How can a small protein grip a surface where positively charged arginines crowd beside greasy leucines and aromatic rings? That is the problem posed by this largely helical site on holo-[acyl-carrier-protein] synthase. Every structure and outcome here is inferred from computer prediction, and none is measured.

Target sequence: MVIGIGIDLVQISRFEQAATRHGARLLNRLFTGAEQARLRHYRSPGRHLAARFAAKEAAFKALRTGWGQGVVWQDVEIVGGGREPSSVVLSGRARDVAACLGITQMLVTLTHDGDYAMACVVATDGR

Starting minibinder, 72 residues: HLSPAEREKILKEYNARYAELKARYEAMDKDSENGQAAARIIEKIDAVLAEPEVDLTEYEFLLFDLKLAVGQ

Here is the predicted structure of the unmutated complex.
């Protein structure tokens, strides 16, 4: 059964401006070390960062907007991507929220086109 | 690195985003967990804005946090 759905759209150029403006402070605030390490393999990491930020926002929407206390951006990690399917790994408070809602699976898809990155997340109970 | 004009432009952008997010906060159930989280983030933003020189980096990070708390 679908328990939650989230979608988010991020303007790549605006996200790249924020990343340039704030540098490592932004990366360390929004992304895990593993996510940052994976992005070093891309020639143009900005759109991949924007897509993963969209996926984190979409994941938090899918966990329902009624819970925000104690959740941090790194509680949602986007794993995979490129030619392989992306997946969501939850930790900390976000994992606890998912458990309370009966969520056992979070499906994610990401795309880029032009100056926009988009992500959609579906949270299910695996049934 | 930022000229006074560049800094003013960025601050105007952040203030506009803040006003929009505060409007969403006013429509929320303020007793909810997300409403309480948003209220705490607004307190932090107001503290940043009370400083003689506004930390633009911290301001944008709190805007990201507030957007998450008030929903979409």
């Amino acid at each position: 059964m679908v328990i939650g759905i989230g979608i988010d759209l991020v303007q790549i150029s605006r996200f790249e401006q924020a990343a340039t403006r704030h540098g490592a402070r932004l990366l360390n605030r929004l992304f895990t070390g593993a996510e940052q390490a994976r992005l070093r393999h891309y020639r143009s990491p900005g759109r991949h960062l924007a897509a993963r930020f969209a996926a984190k926002e979409a994941a938090f929407k899918a966990l329902r907007t009624g819970w925000g206390q104690g959740v941090v951006w790194q509680d949602v990690e986007i794993v995979g991507g490129g030619r392989e399917p992306s997946s969501v790994v939850l930790s900390g408070r976000a994992r606890d929220v998912a458990a309370c809602l009966g969520i056992t699976q979070m499906l994610v898809t990401l795309t880029h086109d032009g100056d926009y990155a988009m992500a959609c997340v579906v949270a299910t109970d695996g049934r | 690195h930022l000229s006074p004009a560049e800094r003013e432009k960025i601050l105007k952008e952040y203030n506009a985003r803040y006003a929009e997010l505060k409007a969403r906060y006013e429509a929320m159930d303020k007793d909810s967990e997300n409403g309480q989280a948003a209220a705490r983030i607004i307190e932090k933003i107001d503290a940043v804005l009370a400083e003689p020189e506004v930390d633009l980096t911290e301001y944008e990070f709190l805007l990201f946090d507030l957007k998450l708390a008030v929903g979409q």

The binder meets the site mainly through its first and third helices. All mutations are in the binder, and each mutant is built on and compared with the baseline, the best design so far.

Problem: What does p.Glu33Tyr + p.Glu60Asp do?

Solution: It ranks worse. In helix 2, Tyr33 trades a faint contact with target Gln69 for packing on Thr65. In helix 3, the shorter Asp60 keeps its hydrogen bond to target His22 but switches its salt bridge from Arg21 to Arg14. Binder Phe64 also shifts from target Leu30 to Arg14, suggesting a less snug seat.

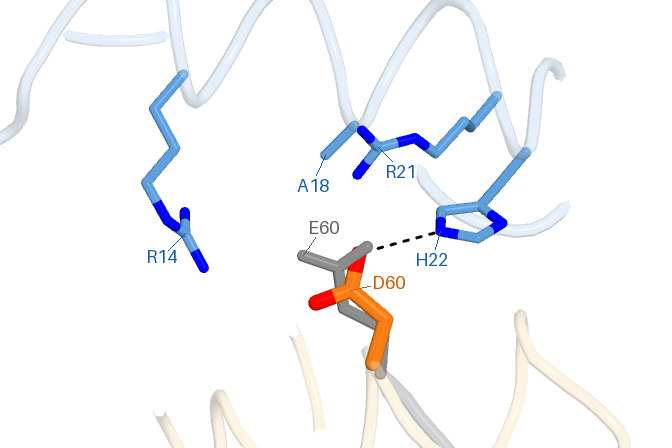
Close-up of p.Glu60Asp near target Arg14, Arg21 and His22, with the old side chain gray, the new one orange and target residues blue. The close-ups each come from a single predicted structure, whose polar contacts are dashed; the discussion ignores those that don't recur across predictions.

Problem: How does p.Glu13Ala + p.Leu56Phe fare?

Solution: The predicted loss is large, and the binder has no reliable placement. Alanine cannot make the salt bridge from Glu13, in helix 1, to target Arg14. Phenylalanine adds bulk where Leu56 only grazed target His22. Either could be responsible.

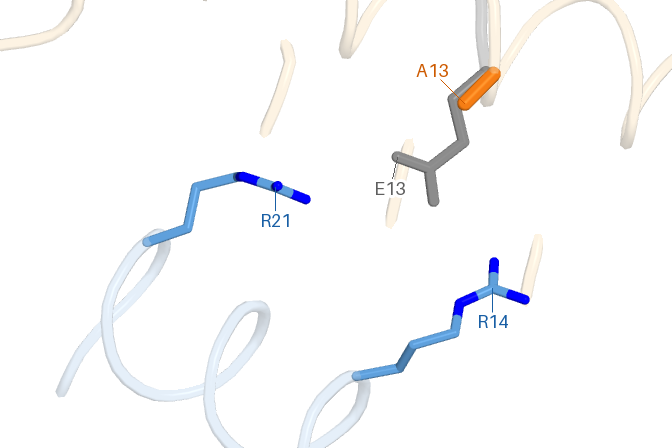
p.Glu13Ala overlaid on the baseline pose, near target Arg14 and Arg21.

Problem: What about p.Glu58Arg + p.Phe61Tyr, both in helix 3?

Solution: This mutant underperforms badly in silico, leaving its position uncertain. Glu58 lay at the fringe of target Arg25 and Arg29, which would probably repel an arginine. Phe61 rested against those residues and Leu26, where an added hydroxyl may be hard to accommodate.

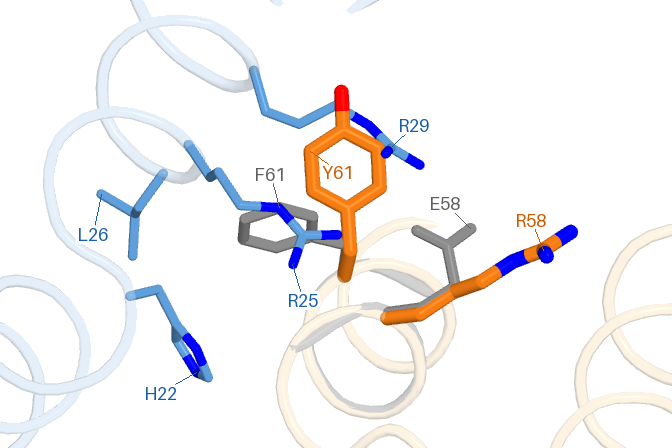
p.Glu58Arg + p.Phe61Tyr overlaid on the baseline pose, near target Arg25, Leu26 and Arg29.

Problem: What follows from p.Glu13Asp + p.Glu60Pro?

Solution: It ranks far worse, with no trustworthy binding geometry. Aspartate keeps the charge that paired with target Arg14 but shortens its reach. Proline gives up the polar links to target Arg21 and His22 and may distort helix 3.

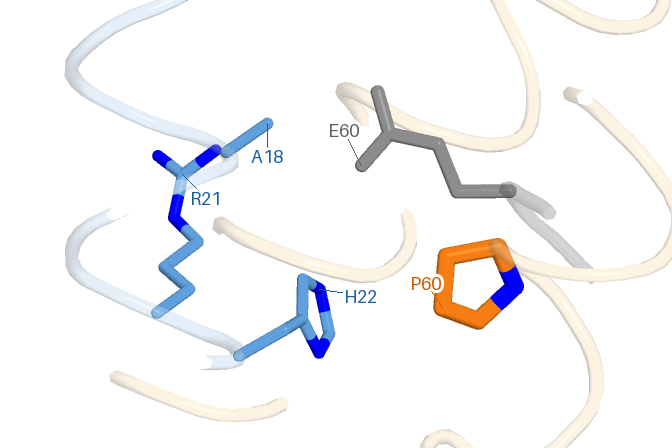
p.Glu60Pro near target Ala18, Arg21 and His22.

Problem: How does p.Tyr14Leu + p.Ala69Glu compare?

Solution: It is predicted to diminish binding sharply, and the docking becomes doubtful. Binder Tyr14 hydrogen-bonded to target Arg21 and His22, which a leucine side chain cannot do. Ala69 had no stable target contact, so the tyrosine is the likelier cause.

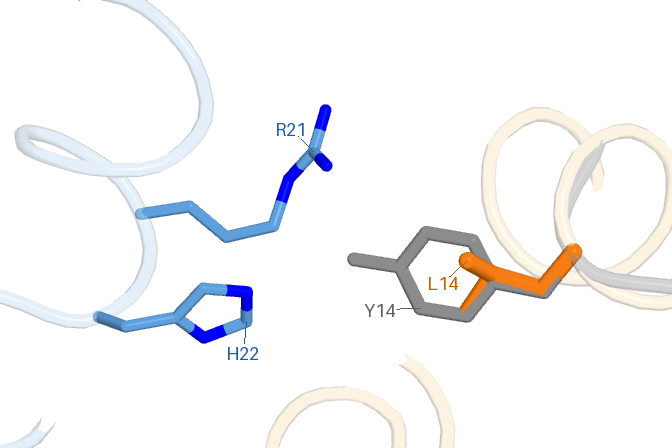
p.Tyr14Leu overlaid on the baseline pose, near target Arg21 and His22.

Problem: What should we expect of p.Arg17Ile + p.Leu68Phe?

Solution: The pair is predicted to be harmful. Ile17 removes a positive charge beside target Arg14, seemingly a relief. But in helix 3, Leu68 lay against target Phe60 and Trp73, whereas Phe68 touches Phe60, Lys61 and Trp67. The ring may be too bulky to settle by Trp73. Binder Glu60 also loses its bridge to target Arg21.

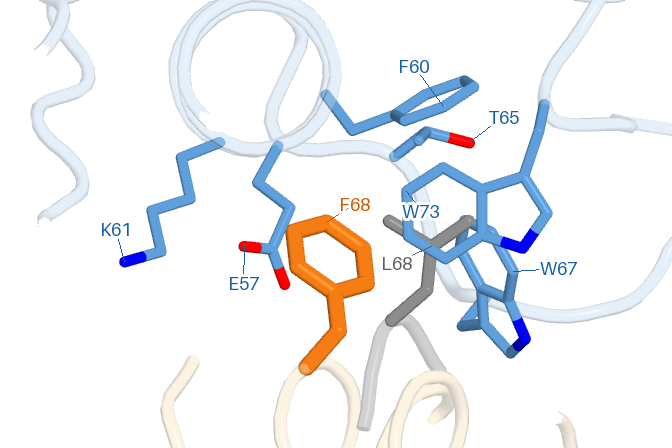
p.Leu68Phe near target Phe60, Lys61, Trp67 and Trp73.

Problem: Where does p.Asp55Pro + p.Glu60Arg land?

Solution: It lands far below the baseline in silico, without a credible pose. Asp55, in the loop before helix 3, paired with target Arg25, and Glu60 with Arg21. Removing both acids and adding a positive charge plausibly sets the surfaces against each other.

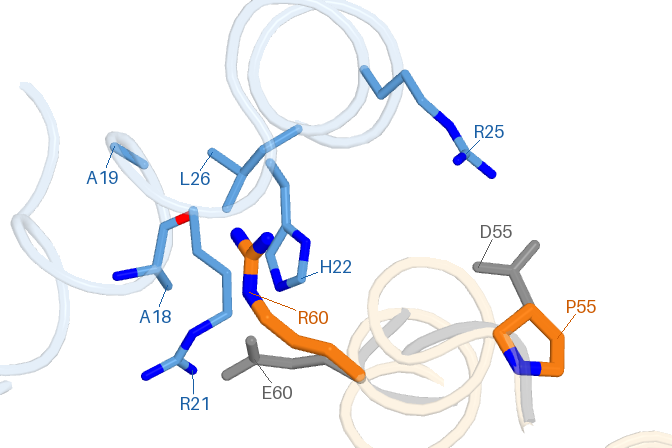
p.Asp55Pro + p.Glu60Arg overlaid on the baseline pose, near target Arg21, His22 and Arg25.

Problem: What happens with p.Ile10Val + p.Glu13Arg in helix 1?

Solution: A large loss is predicted, and the complex is poorly defined. Valine trims the side chain that leaned on target Arg21, while Arg13 would replace attraction to target Arg14 with repulsion.

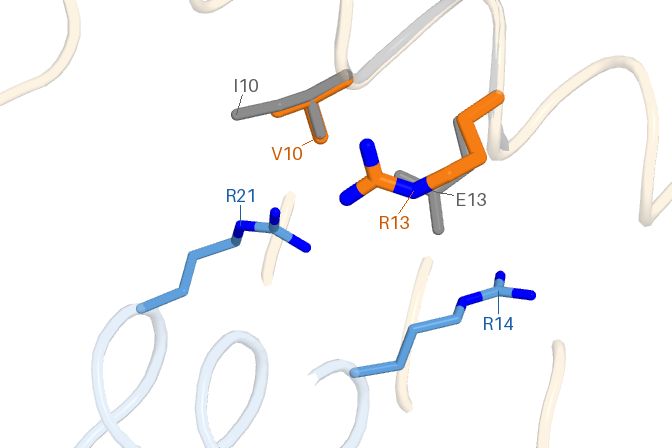
p.Ile10Val + p.Glu13Arg overlaid on the baseline pose, near target Arg14 and Arg21.

Problem: How does the target receive p.Phe64Glu + p.Gln72Asn?

Solution: The mutant ranks worse. Phe64 nestled among target Leu30, Phe53 and Trp73; Glu64 abandons that packing and brings a negative charge near target Glu57. Binder Glu60 loses its bridge to target Arg21 too. At the binder's tip, Asn72 turns a glancing contact with target Lys61 into a hydrogen bond, apparently too little compensation.

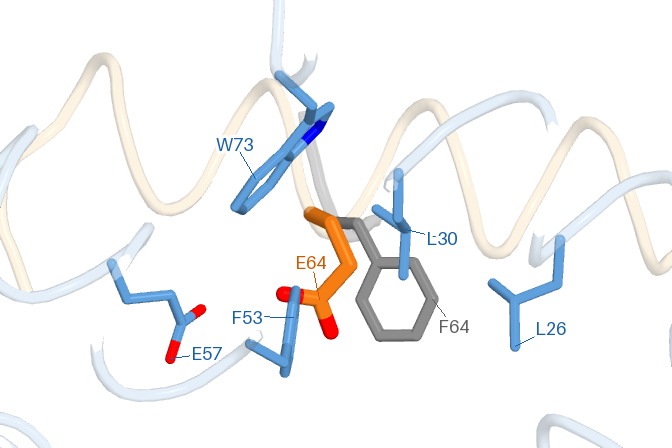
p.Phe64Glu near target Leu30, Phe53, Glu57 and Trp73.

Problem: What comes of p.Glu13Asp + p.Leu68Lys?

Solution: It underperforms in silico. Asp13 preserves the bridge to target Arg14, and Lys68 keeps target Phe60 and Trp73 while adding Trp67. The contacts alone do not explain the loss, though holding a charge among aromatic rings may be costly.

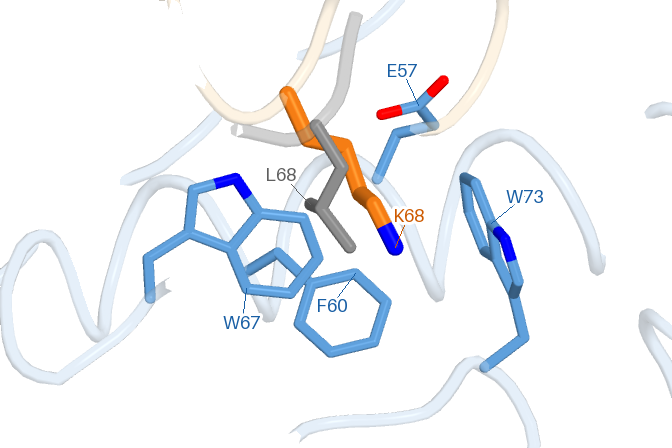
p.Leu68Lys near target Phe60, Trp67 and Trp73.

Problem: What is the effect of p.Phe64Leu + p.Lys67Tyr?

Solution: It is predicted to be very harmful, with no dependable arrangement of the chains. Tyrosine forfeits the salt bridge from Lys67 to target Glu57. Leucine stays hydrophobic, but its branched shape may fit poorly against target Leu30 and Phe53.

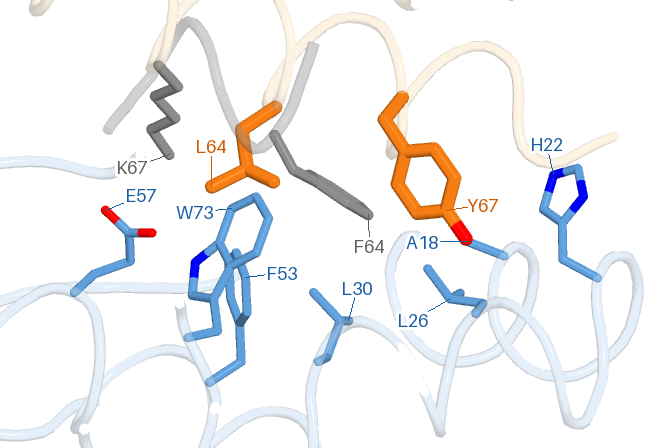
p.Phe64Leu + p.Lys67Tyr near target Leu30, Phe53, Glu57 and Trp73.

Problem: How about p.Glu60Val + p.Phe61Leu?

Solution: This ranks far worse, and its placement is unresolved. Valine favors helices less than glutamate and cannot keep the polar bonds to target Arg21 and His22. Leucine replaces the ring that lay on target Arg25, Leu26 and Arg29. Their effects cannot be separated here.

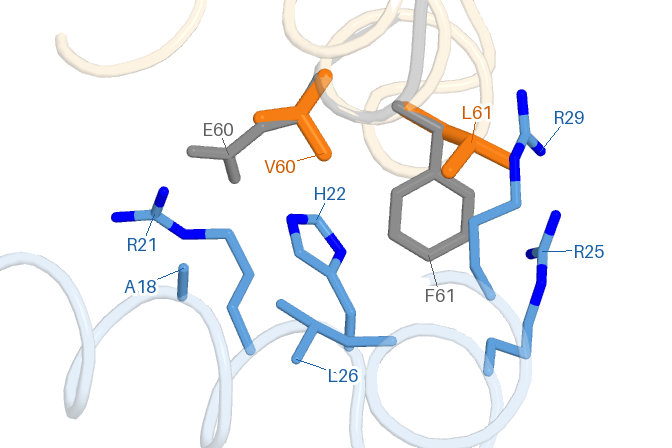
p.Glu60Val + p.Phe61Leu overlaid on the baseline pose, near target Arg21, His22, Leu26 and Arg29.

Problem: What does p.Ala37Lys + p.Glu60Ala bring?

Solution: It brings a predicted loss. In helix 2, Ala37 brushed target Gly68, but Lys37 finds no lasting partner. Ala60 still touches target His22, without the former hydrogen bond or the bridge to Arg21. Binder Tyr14 gains packing on His22, while Phe64 slips off target Leu30, possibly the costlier change.

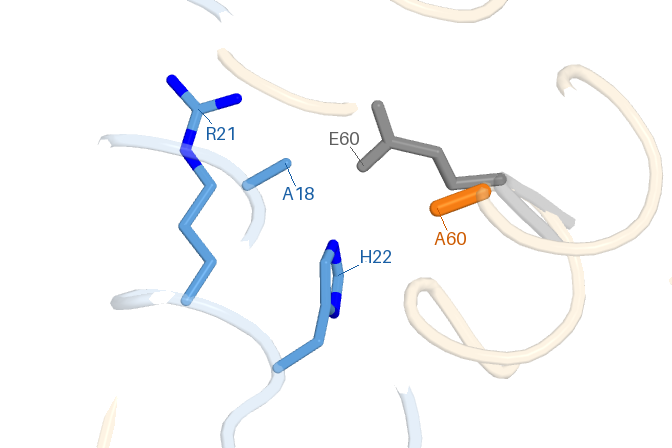
p.Glu60Ala near target Ala18, Arg21 and His22.

Problem: What do we make of p.Asn34His + p.Phe61Arg?

Solution: Predicted binding diminishes greatly, and no convincing pose emerges. Histidine may not reproduce the hydrogen bond from Asn34, in helix 2, to the backbone of target Gly68. Arg61 would put a positive charge between target Arg25 and Arg29.

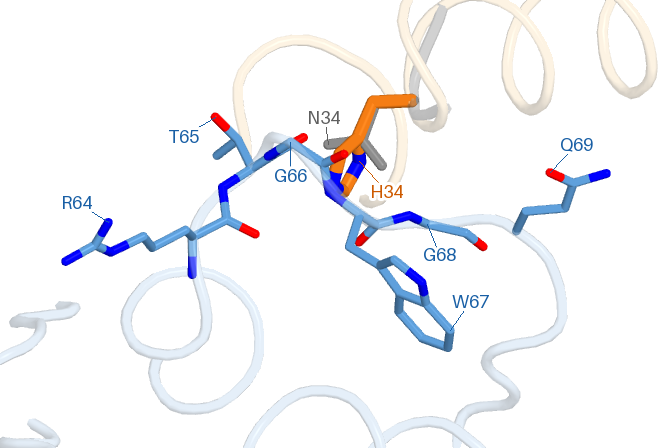
p.Asn34His overlaid on the baseline pose, near target Trp67, Gly68 and Gln69.

Problem: How does p.Leu2Phe + p.Leu68Val perform?

Solution: It outperforms the baseline in silico and replaces it. Near the N-terminus, Leu2 had no regular partner, whereas Phe2 lies against target Arg21, as aromatic rings often do with arginine. Compact Val68 keeps target Phe60 and Trp73 and adds Trp67, perhaps letting helix 3 settle closer. Binder Phe64 now reaches target Leu26, and Lys67 bridges to target Asp8 and packs against Glu57, although binder Glu60 loses its bridge to Arg21. Neither mutation can take sole credit.

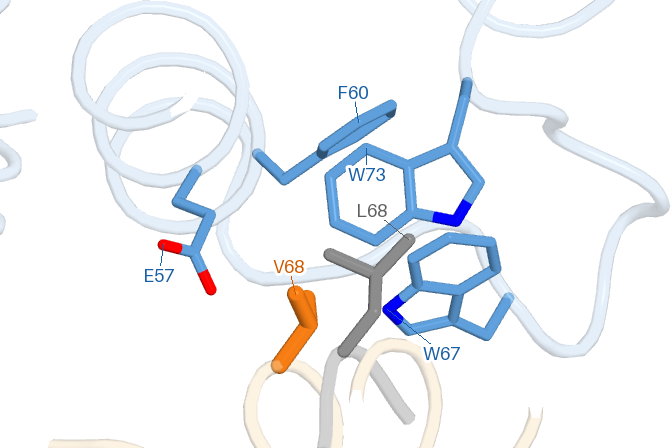
p.Leu68Val near target Phe60, Trp67 and Trp73.

Problem: On this baseline, what does p.Glu13Asp + p.Glu58Trp do?

Solution: It ranks far worse, with no secure docking. In the baseline, Glu13 now pairs with target Arg21 and Glu58 with Arg29. Shortening one acid and swapping the other for a bulky neutral ring may undo both bridges.

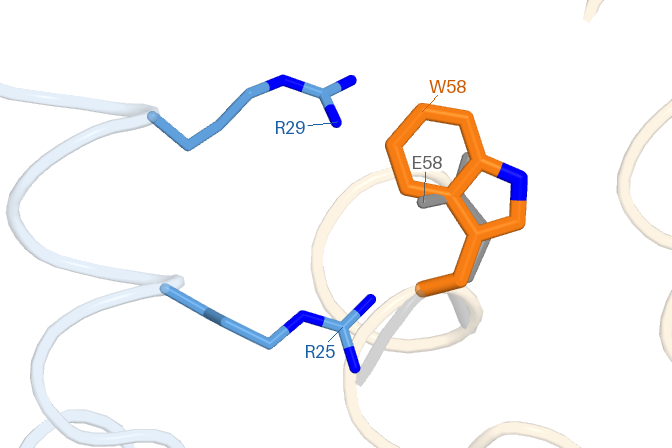
p.Glu58Trp overlaid on the baseline pose, near target Arg25 and Arg29.

Problem: What results from p.Phe61Leu + p.Phe64Met?

Solution: The pair is predicted to boost binding and becomes the baseline. Leu61 keeps target Leu26 and Arg29 but exchanges Arg25 for Leu30. Flexible Met64 retains the ring's contacts with target Leu26, Leu30 and Phe53, so the two may fill this patch more comfortably. Binder Tyr14 gains packing on target His22, and Asp65 a backbone hydrogen bond with target Trp67. Binder Glu60 loses its hydrogen bond to His22, and Lys67 its recently gained contacts. Leu61 appeared earlier in a losing mutant, so context evidently matters.

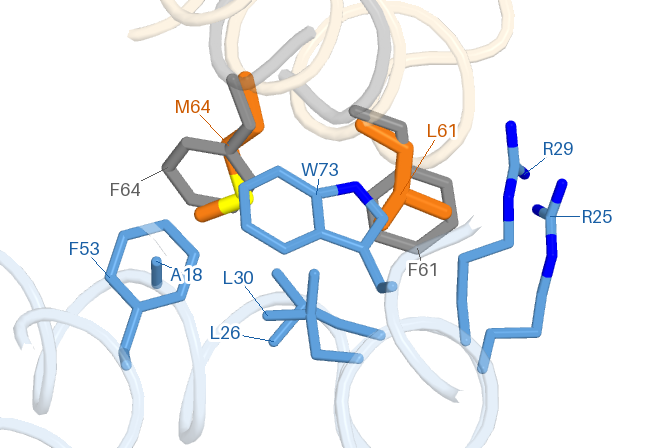
p.Phe61Leu + p.Phe64Met near target Leu26, Arg29, Leu30 and Phe53.

The best design overall carries p.Leu2Phe + p.Phe61Leu + p.Phe64Met + p.Leu68Val. It ranks far better than the start, with a confidently predicted interface.

Final sequence: HFSPAEREKILKEYNARYAELKARYEAMDKDSENGQAAARIIEKIDAVLAEPEVDLTEYELLLMDLKVAVGQ

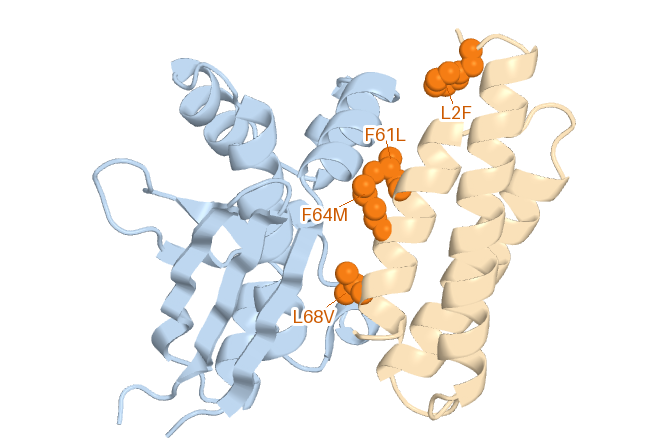
The final complex, with the target pale blue, the binder pale orange and changed side chains as orange spheres.

What, then, does this target want? The predictions favor a hydrophobic stripe of modest bulk along helix 3: Leu61 and Met64 against the target's Leu26, Leu30 and Phe53 patch, and Val68 against its Phe60, Trp67 and Trp73. Binder Ala37, Ile41 and Asp65 also flank target Trp67.

Around that stripe, they favor acids facing arginines, with binder Glu13 at target Arg21, Asp55 at Arg25, and Glu58 at Arg25 and Arg29, while binder Lys67 pairs with target Glu57. Binder Phe2 and Ile10 cover target Arg21, and Tyr14 and Thr57 hydrogen-bond to target His22. Glu60 seems worth keeping: every mutant replacing it ranks worse, even though its salt bridge appears dispensable.

Since mutations came in pairs, these lessons remain inferences. The predictions argue against arginine facing the target's arginines, charges within the hydrophobic stripe, a large ring at binder position 68, and proline in helix 3.